The target is a DUF1127 domain-containing protein from Roseobacteraceae.

Target sequence: MAYVSETPRVAGGFTPAWFSAMVEAYRIVRIRREAYRRTFNELSAMNDKELADIGLSSLMVRDIARQAAAMAA

Starting binder: NKMIEILDKLIEKVESGASEEEIVDLANELKEEVEEALEEAEEEDDEDAEAVLVIVLILTYATVYLIKQGFHADAIHILKLMKKLVEKNQ

Predicted starting complex, target first:
Amino acid sequence: MAYVSETPRVAGGFTPAWFSAMVEAYRIVRIRREAYRRTFNELSAMNDKELADIGLSSLMVRDIARQAAAMAA
Amino acid sequence: NKMIEILDKLIEKVESGASEEEIVDLANELKEEVEEALEEAEEEDDEDAEAVLVIVLILTYATVYLIKQGFHADAIHILKLMKKLVEKNQ
């Protein structure tokens, strides 16, 4: 017989699998988006000469920001 | 539609019991499509699309986590939720 009344929710005890999945997913997404934005903004502020000095072109900025995001987490 | 195609394949693979490696490879493909769409939404200042795509990206990572922990029914639920979100935003 399942006794359905009066077991209080365990408010800080056990983390269900979906909650853990959501927390981990949120953390990864936040870290990678921050790295993408930082790298994209820094490179986009450079002119073509400044980019060429470090071996880049304006066409590479998104790809490099994507790589930075992938490496951050 | 590329996202929908991958989502349909993922649901089918999880339901049919495909290997974890195969499922994760498909999920990584979905992740890349969502990231590209999110980048485009950010560049266009499309805040509504951005908000939805962030949620879809989080759900994609959560799906991988659930699969690796063996919670396949929960993963299917999340995949179907993602499909609805993507369909509403087309």

All structures and effects on binding described here are computed predictions, not measurements.

## Trial 1: E39L and E42Q

With E39L and E42Q in helix 2, the binder ranks lower than the starting design, which remains the current lead. Binder Glu39 lies against target Tyr36 and forms salt bridges with Arg62 and Arg66, while binder Glu42 pairs with target Arg33 and Arg37. The variant cannot be placed reliably, but neutral side chains presumably leave these arginines short of countercharge.

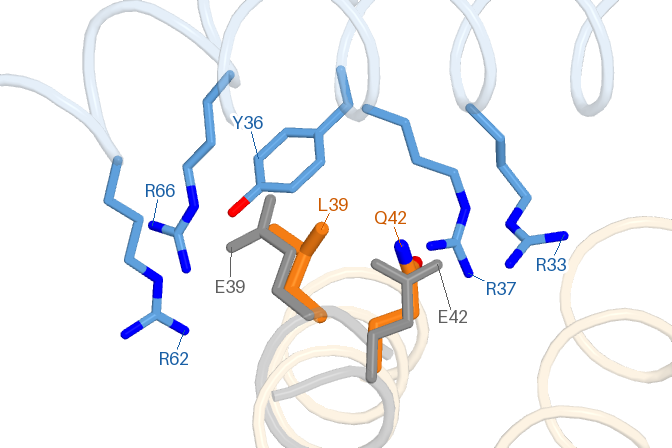
E39L and E42Q near target Arg33, Arg37, Arg62 and Arg66, with old side chains gray, new ones orange and target residues blue. Throughout, dashed lines are the polar contacts of just the one model drawn; the text counts only contacts that most of the models share.

## Trial 2: E39R and E42L

Predicted affinity falls with E39R and E42L. Both glutamates again lose their charge pairing, and no dependable binding geometry emerges. An arginine at binder position 39 would also face target Arg62 and Arg66, probably adding repulsion to the lost attraction.

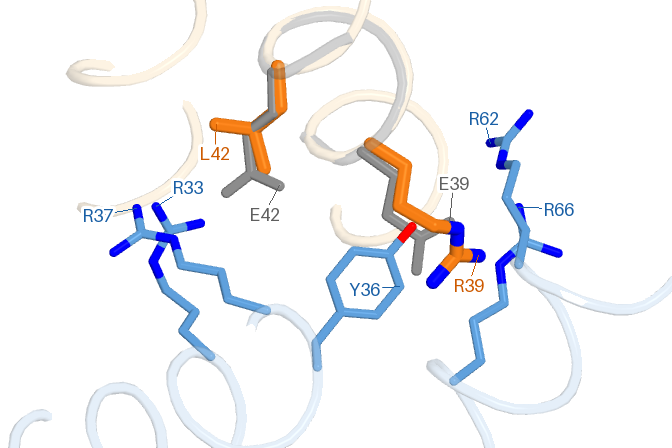
E39R and E42L, overlaid on the earlier pose beside target Arg33, Arg37, Arg62 and Arg66.

## Trial 3: E42D, I58R and L66A

The combination of E42D, I58R and L66A ranks lower, and its placement is uncertain. In the current lead, Ile58 of helix 3 nestles among target Ala25, Tyr26 and Val29, and binder Leu66 covers target Ala17 and Ala21. Burying arginine in a nonpolar patch is a likely cost, though the smaller residue 66 and shorter acid at 42 may contribute.

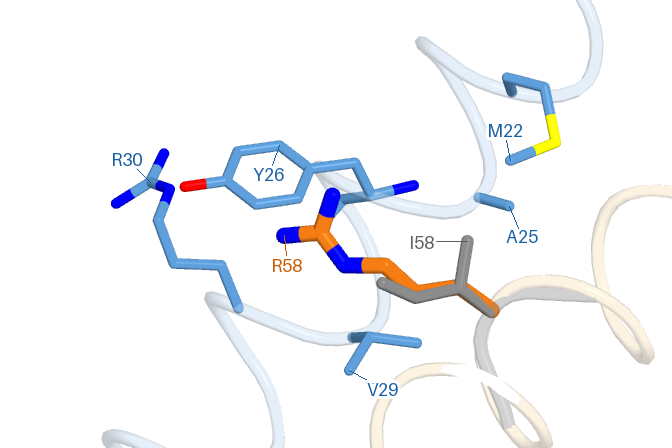
I58R, superimposed on the earlier pose with target Ala25, Tyr26 and Val29.

## Trial 4: A62R and Y65Q

A62R and Y65Q bring a fall in predicted affinity. Binder Ala62 sits directly against target Ala21, and binder Tyr65 spreads over target Ser20, Ala21 and Glu24. The new contacts are unresolved, but helices that meet alanine to alanine probably leave little room for arginine, and glutamine offers less packing surface than a ring.

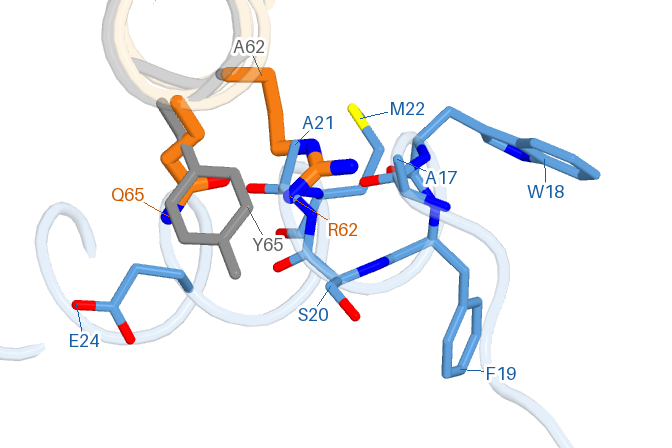
A62R and Y65Q, overlaid on the earlier pose near target Ser20, Ala21 and Glu24.

## Trial 5: E39S, E43N and E50M

A variant carrying E39S, E43N and E50M ranks lower. Besides the Glu39 salt bridges, it gives up those from binder Glu43 to target Arg62 and from binder Glu50 to target Arg33 and Arg37. No trustworthy complex is predicted, so weaker charge complementarity is only an inference.

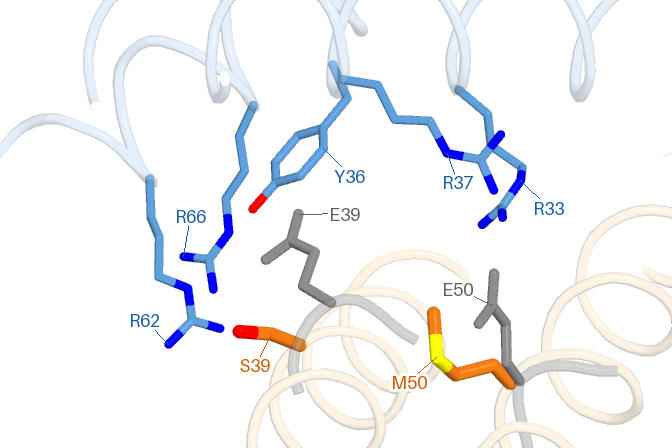
E39S and E50M, set on the earlier pose with target Arg33, Arg37, Arg62 and Arg66.

## Trial 6: E43H, L57I and Y61Q

After E43H, L57I and Y61Q, predicted affinity falls. Binder Tyr61 normally lies across target Ala25, Ile28, Val29 and Arg32 and hydrogen-bonds to that arginine, a fit glutamine is unlikely to reproduce. The edits also remove the Glu43 charge and reshape binder Leu57, which touches target Val29. With the variant's position unsettled, these effects cannot be separated.

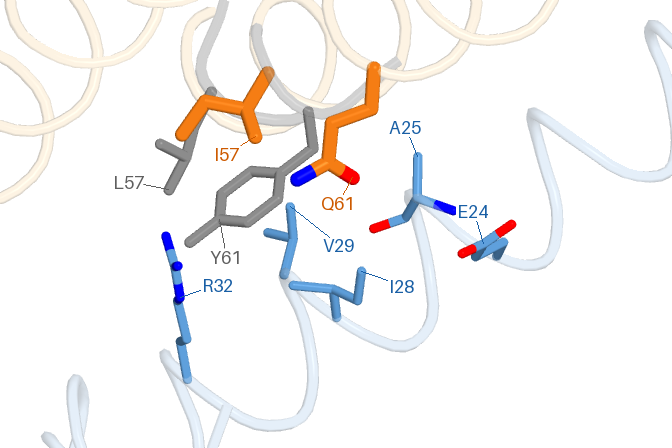
Y61Q and L57I beside target Ala25, Ile28, Val29 and Arg32.

## Trial 7: L38K, E43K and E50R

Introducing L38K, E43K and E50R gives a design that ranks lower. Binder Leu38 rests against target Arg33 in the current lead, and both glutamates pair with arginines. Each replacement brings positive charge toward a positive surface, which may explain why no convincing arrangement is found.

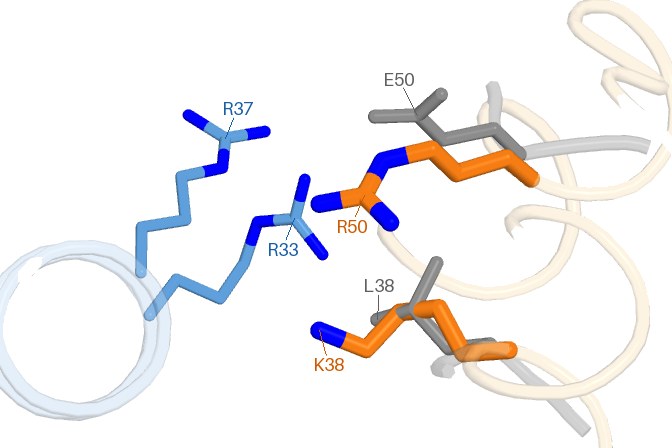
E50R and L38K, superimposed on the earlier pose near target Arg33 and Arg37.

## Trial 8: L38Q and Y65N

L38Q with Y65N ranks lower, leaving the starting design as the current lead. Polar amides replace the leucine beside target Arg33 and the ring over target Ser20, Ala21 and Glu24. The new geometry is unreliable, but since no charge changes, lost nonpolar contact is a plausible cause.

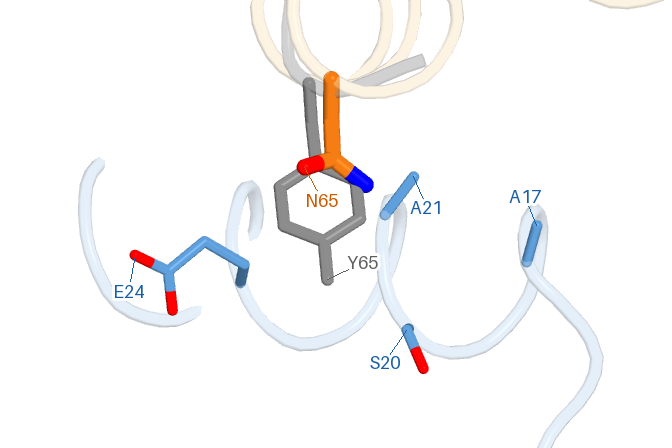
Y65N, overlaid on the earlier pose with target Ser20, Ala21 and Glu24.

## Trial 9: Y65L and I78T

With Y65L and I78T, predicted affinity rises sharply, and this design becomes the current lead. Binder Leu65 keeps the contacts with target Ala21 and Glu24 while exchanging Ser20 for Ala25. In helix 4, where Ile78 had no consistent partner, Thr78 hydrogen-bonds to target Trp18. Binder Asp74 now also touches Trp18 and hydrogen-bonds to target Thr15, although binder Leu66 loses target Ala17.

Leucine may suit the alanine-rich surface, and helix 4 may supply an additional anchor. Because the edits arrive together, neither can take the credit alone.

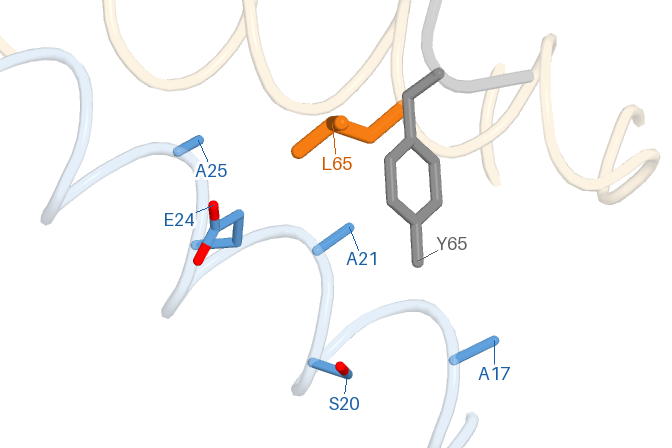
Y65L among target Ser20, Ala21, Glu24 and Ala25.

## Trial 10: V54E, Q69K and H77N

Adding V54E, Q69K and H77N yields a design that ranks higher, and all three edits pass into the current lead. Binder Val54 touched target Arg33, whereas Glu54 forms a salt bridge with target Arg37. Binder Lys69 only grazes target Ser20, and Asn77 drops the histidine's contact with target Phe14.

Another acid near the arginines seems chemically apt. However, binder Glu50 loses its own bridges to Arg33 and Arg37, so the contacts do not fully explain the gain.

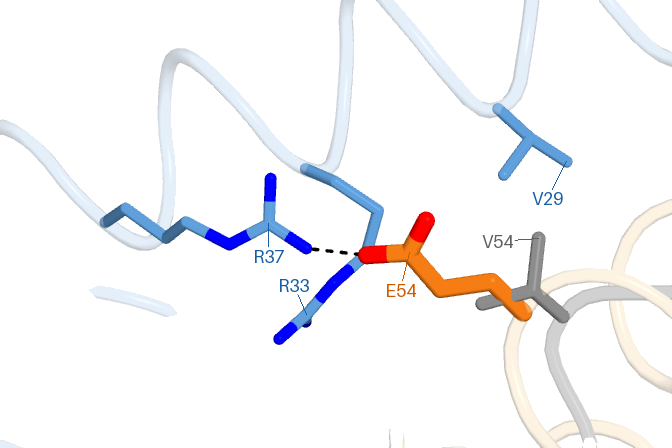
V54E beside target Val29, Arg33 and Arg37.

## Trial 11: L38D and E42Y

L38D and E42Y leave predicted affinity about the same and are not retained. Binder Asp38 takes over the salt bridges that Glu42 made with target Arg33 and Arg37, while binder Tyr42 leans on Arg37 and hydrogen-bonds to target Asn41. Binder Glu54 also reaches Arg33. These arginines apparently accept a countercharge from a neighboring helical turn.

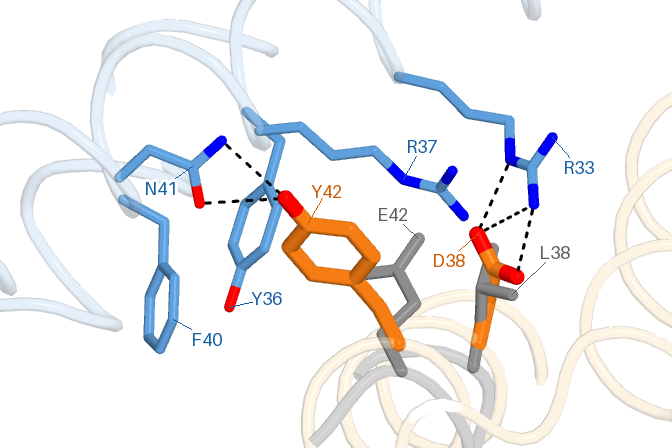
E42Y and L38D with target Arg33, Arg37 and Asn41.

## Trial 12: L57A and L65Y

Pairing L57A with the reversion L65Y makes little difference to the ranking, so the current lead stands. Binder Ala57 still reaches target Val29, and Tyr65 recovers its original contacts. Binder Glu50 regains its salt bridges and Glu54 adds one to target Arg33, while binder Ala62 loses touch with target Met22. Leucine at position 65 is therefore not essential in this setting, though offsetting effects are possible.

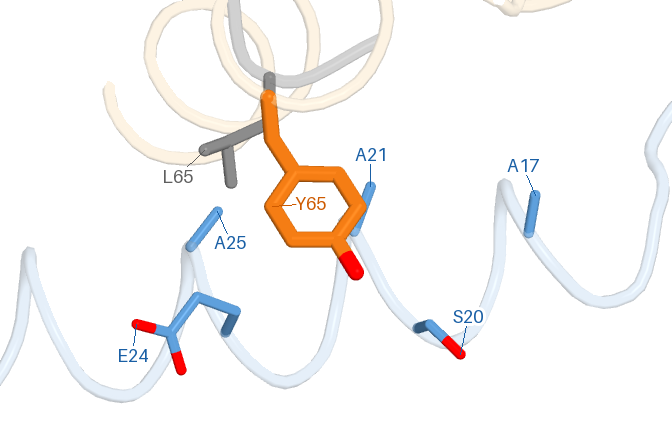
L65Y near target Ser20, Ala21, Glu24 and Ala25.

## Trial 13: E39D and T78I

The design with E39D and T78I ranks about level with the current lead and does not replace it. Binder Asp39 keeps target Tyr36 and Arg66, adding a hydrogen bond to the tyrosine and a salt bridge to target Arg33. Helix 4 loses its hydrogen bonds to target Trp18 and Thr15, while binder Leu66 regains target Ala17. The gains may balance the losses, or both may be minor.

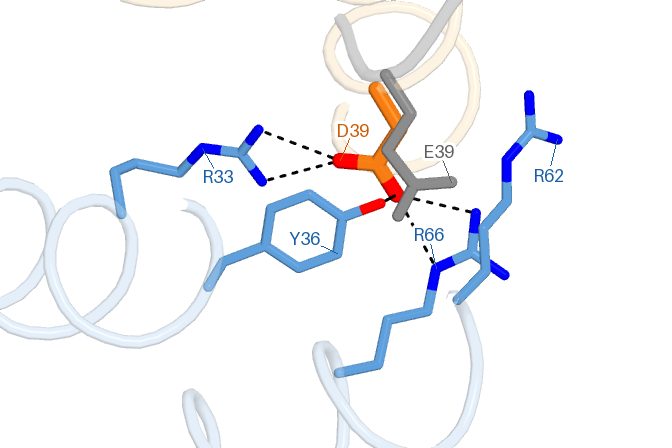
E39D beside target Arg33, Tyr36, Arg62 and Arg66.

## Trial 14: I58L, D74L and T78I

Predicted affinity falls steeply with I58L, D74L and T78I. The variant has no well-defined position on the target and lacks the side chains that hydrogen-bond to target Thr15 and Trp18. Since T78I is tolerated alongside E39D, suspicion turns to the removal of binder Asp74, to altered branching at position 58 against target Ala25, Tyr26 and Val29, or to the combination.

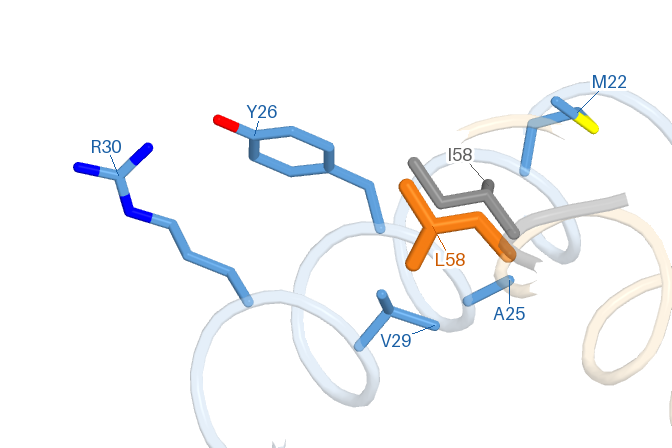
I58L, set on the earlier pose among target Ala25, Tyr26 and Val29.

## Trial 15: E39D, E43D and T78I

Together, E39D, E43D and T78I rank lower than the current lead. Only E43D distinguishes this variant from trial 13, which points to the shorter acid. Binder Asp43 still pairs with target Arg62 but loses the glutamate's contact with target Phe40, and binder Asp39 bridges target Arg62 and Arg66 without reaching Arg33. The helix 4 hydrogen bonds are again absent. Glutamate's extra methylene may let position 43 provide packing as well as charge.

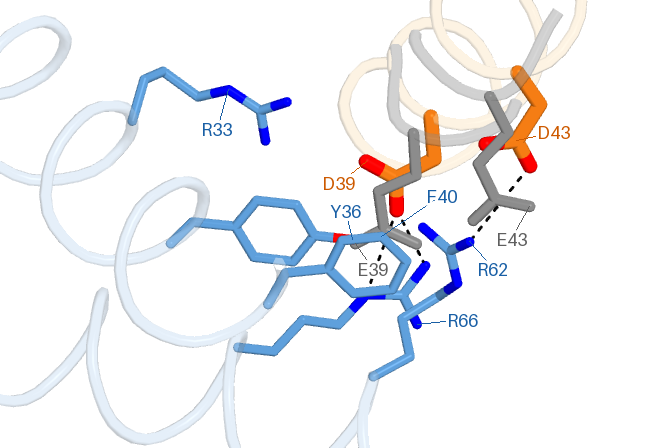
E39D and E43D with target Tyr36, Phe40, Arg62 and Arg66.

## Trial 16: Y61A, L66A and K69N

Y61A, L66A and K69N produce a large fall in predicted affinity. Binder Ala61 retains only target Ala25, losing Ile28, Val29 and the hydrogen bond to Arg32. Binder Ala66 no longer reaches target Trp18 or Ala21, Asn69 has no lasting contact, and binder Ala62 also parts from Ala21. The likeliest explanation is a hollowed-out nonpolar interface.

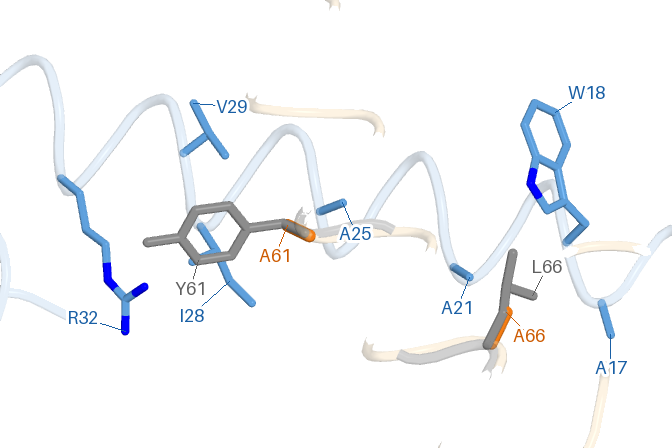
Y61A and L66A facing target Trp18, Ala21, Ala25, Ile28, Val29 and Arg32.

## Trial 17: Y61A and L66A

With only Y61A and L66A, the design also ranks far lower, so K69N is not needed for the drop. The same helix 3 contacts disappear. A new salt bridge from binder Glu39 to target Arg62, and contacts from binder Asp74 and Asn77 to target Phe14, do not make up for them. The two large side chains appear important as a pair, though their separate shares are unknown.

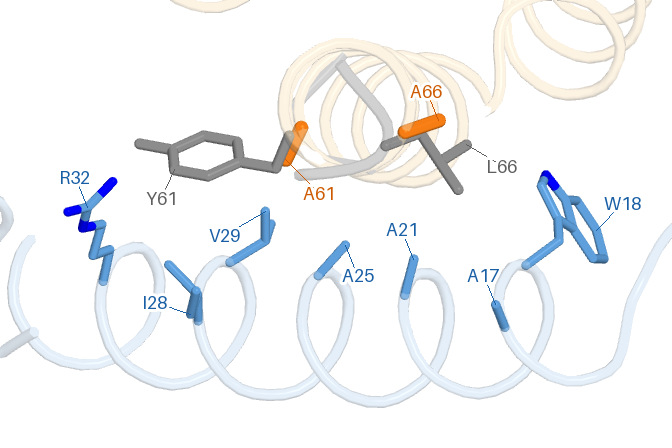
Y61A and L66A alongside target Trp18, Ala21, Ala25, Ile28, Val29 and Arg32.

## What the predictions favor

The best design is that of trial 10, which carries V54E, Y65L, Q69K, H77N and I78T. It ranks far higher than the start, and its interface is predicted with confidence.

Final binder: NKMIEILDKLIEKVESGASEEEIVDLANELKEEVEEALEEAEEEDDEDAEAVLEIVLILTYATVLLIKKGFHADAINTLKLMKKLVEKNQ

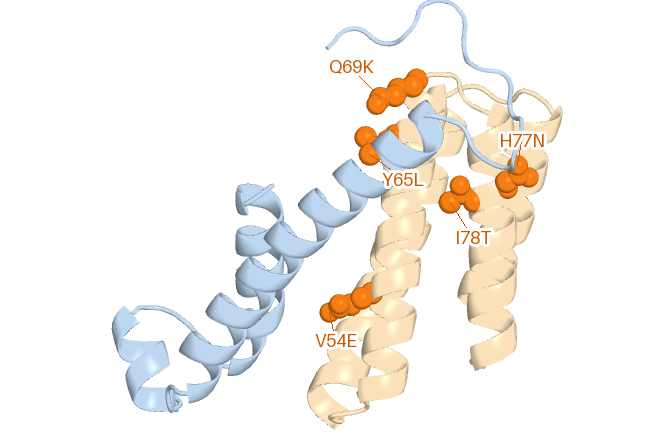
The final complex, with the target pale blue, the binder pale orange and side chains that differ from the start as orange spheres.

The predictions favor a largely nonpolar face on binder helix 3, fitted to the target helix from Trp18 to Arg32. It has isoleucine at 58, tyrosine at 61, a small residue at 62 and leucine at 66, with either leucine or tyrosine at 65. Beside it, the short polar side chains of binder Asp74 and Thr78 reach target Thr15 and Trp18. Their hydrogen bonds accompany the largest predicted gain, although one variant holds its rank without them.

Opposite target Arg33, Arg37, Arg62 and Arg66, the predictions favor acids at binder positions 39, 42, 43 and 54. The charge at 42 can apparently move to 38, whereas position 43 seems to prefer the full length of glutamate. The changes to avoid, judging from edits made in combination, are neutralizing or reversing this acidic patch, putting arginine into the close-packed face at 58 or 62, and trimming Tyr61 and Leu66 to alanine.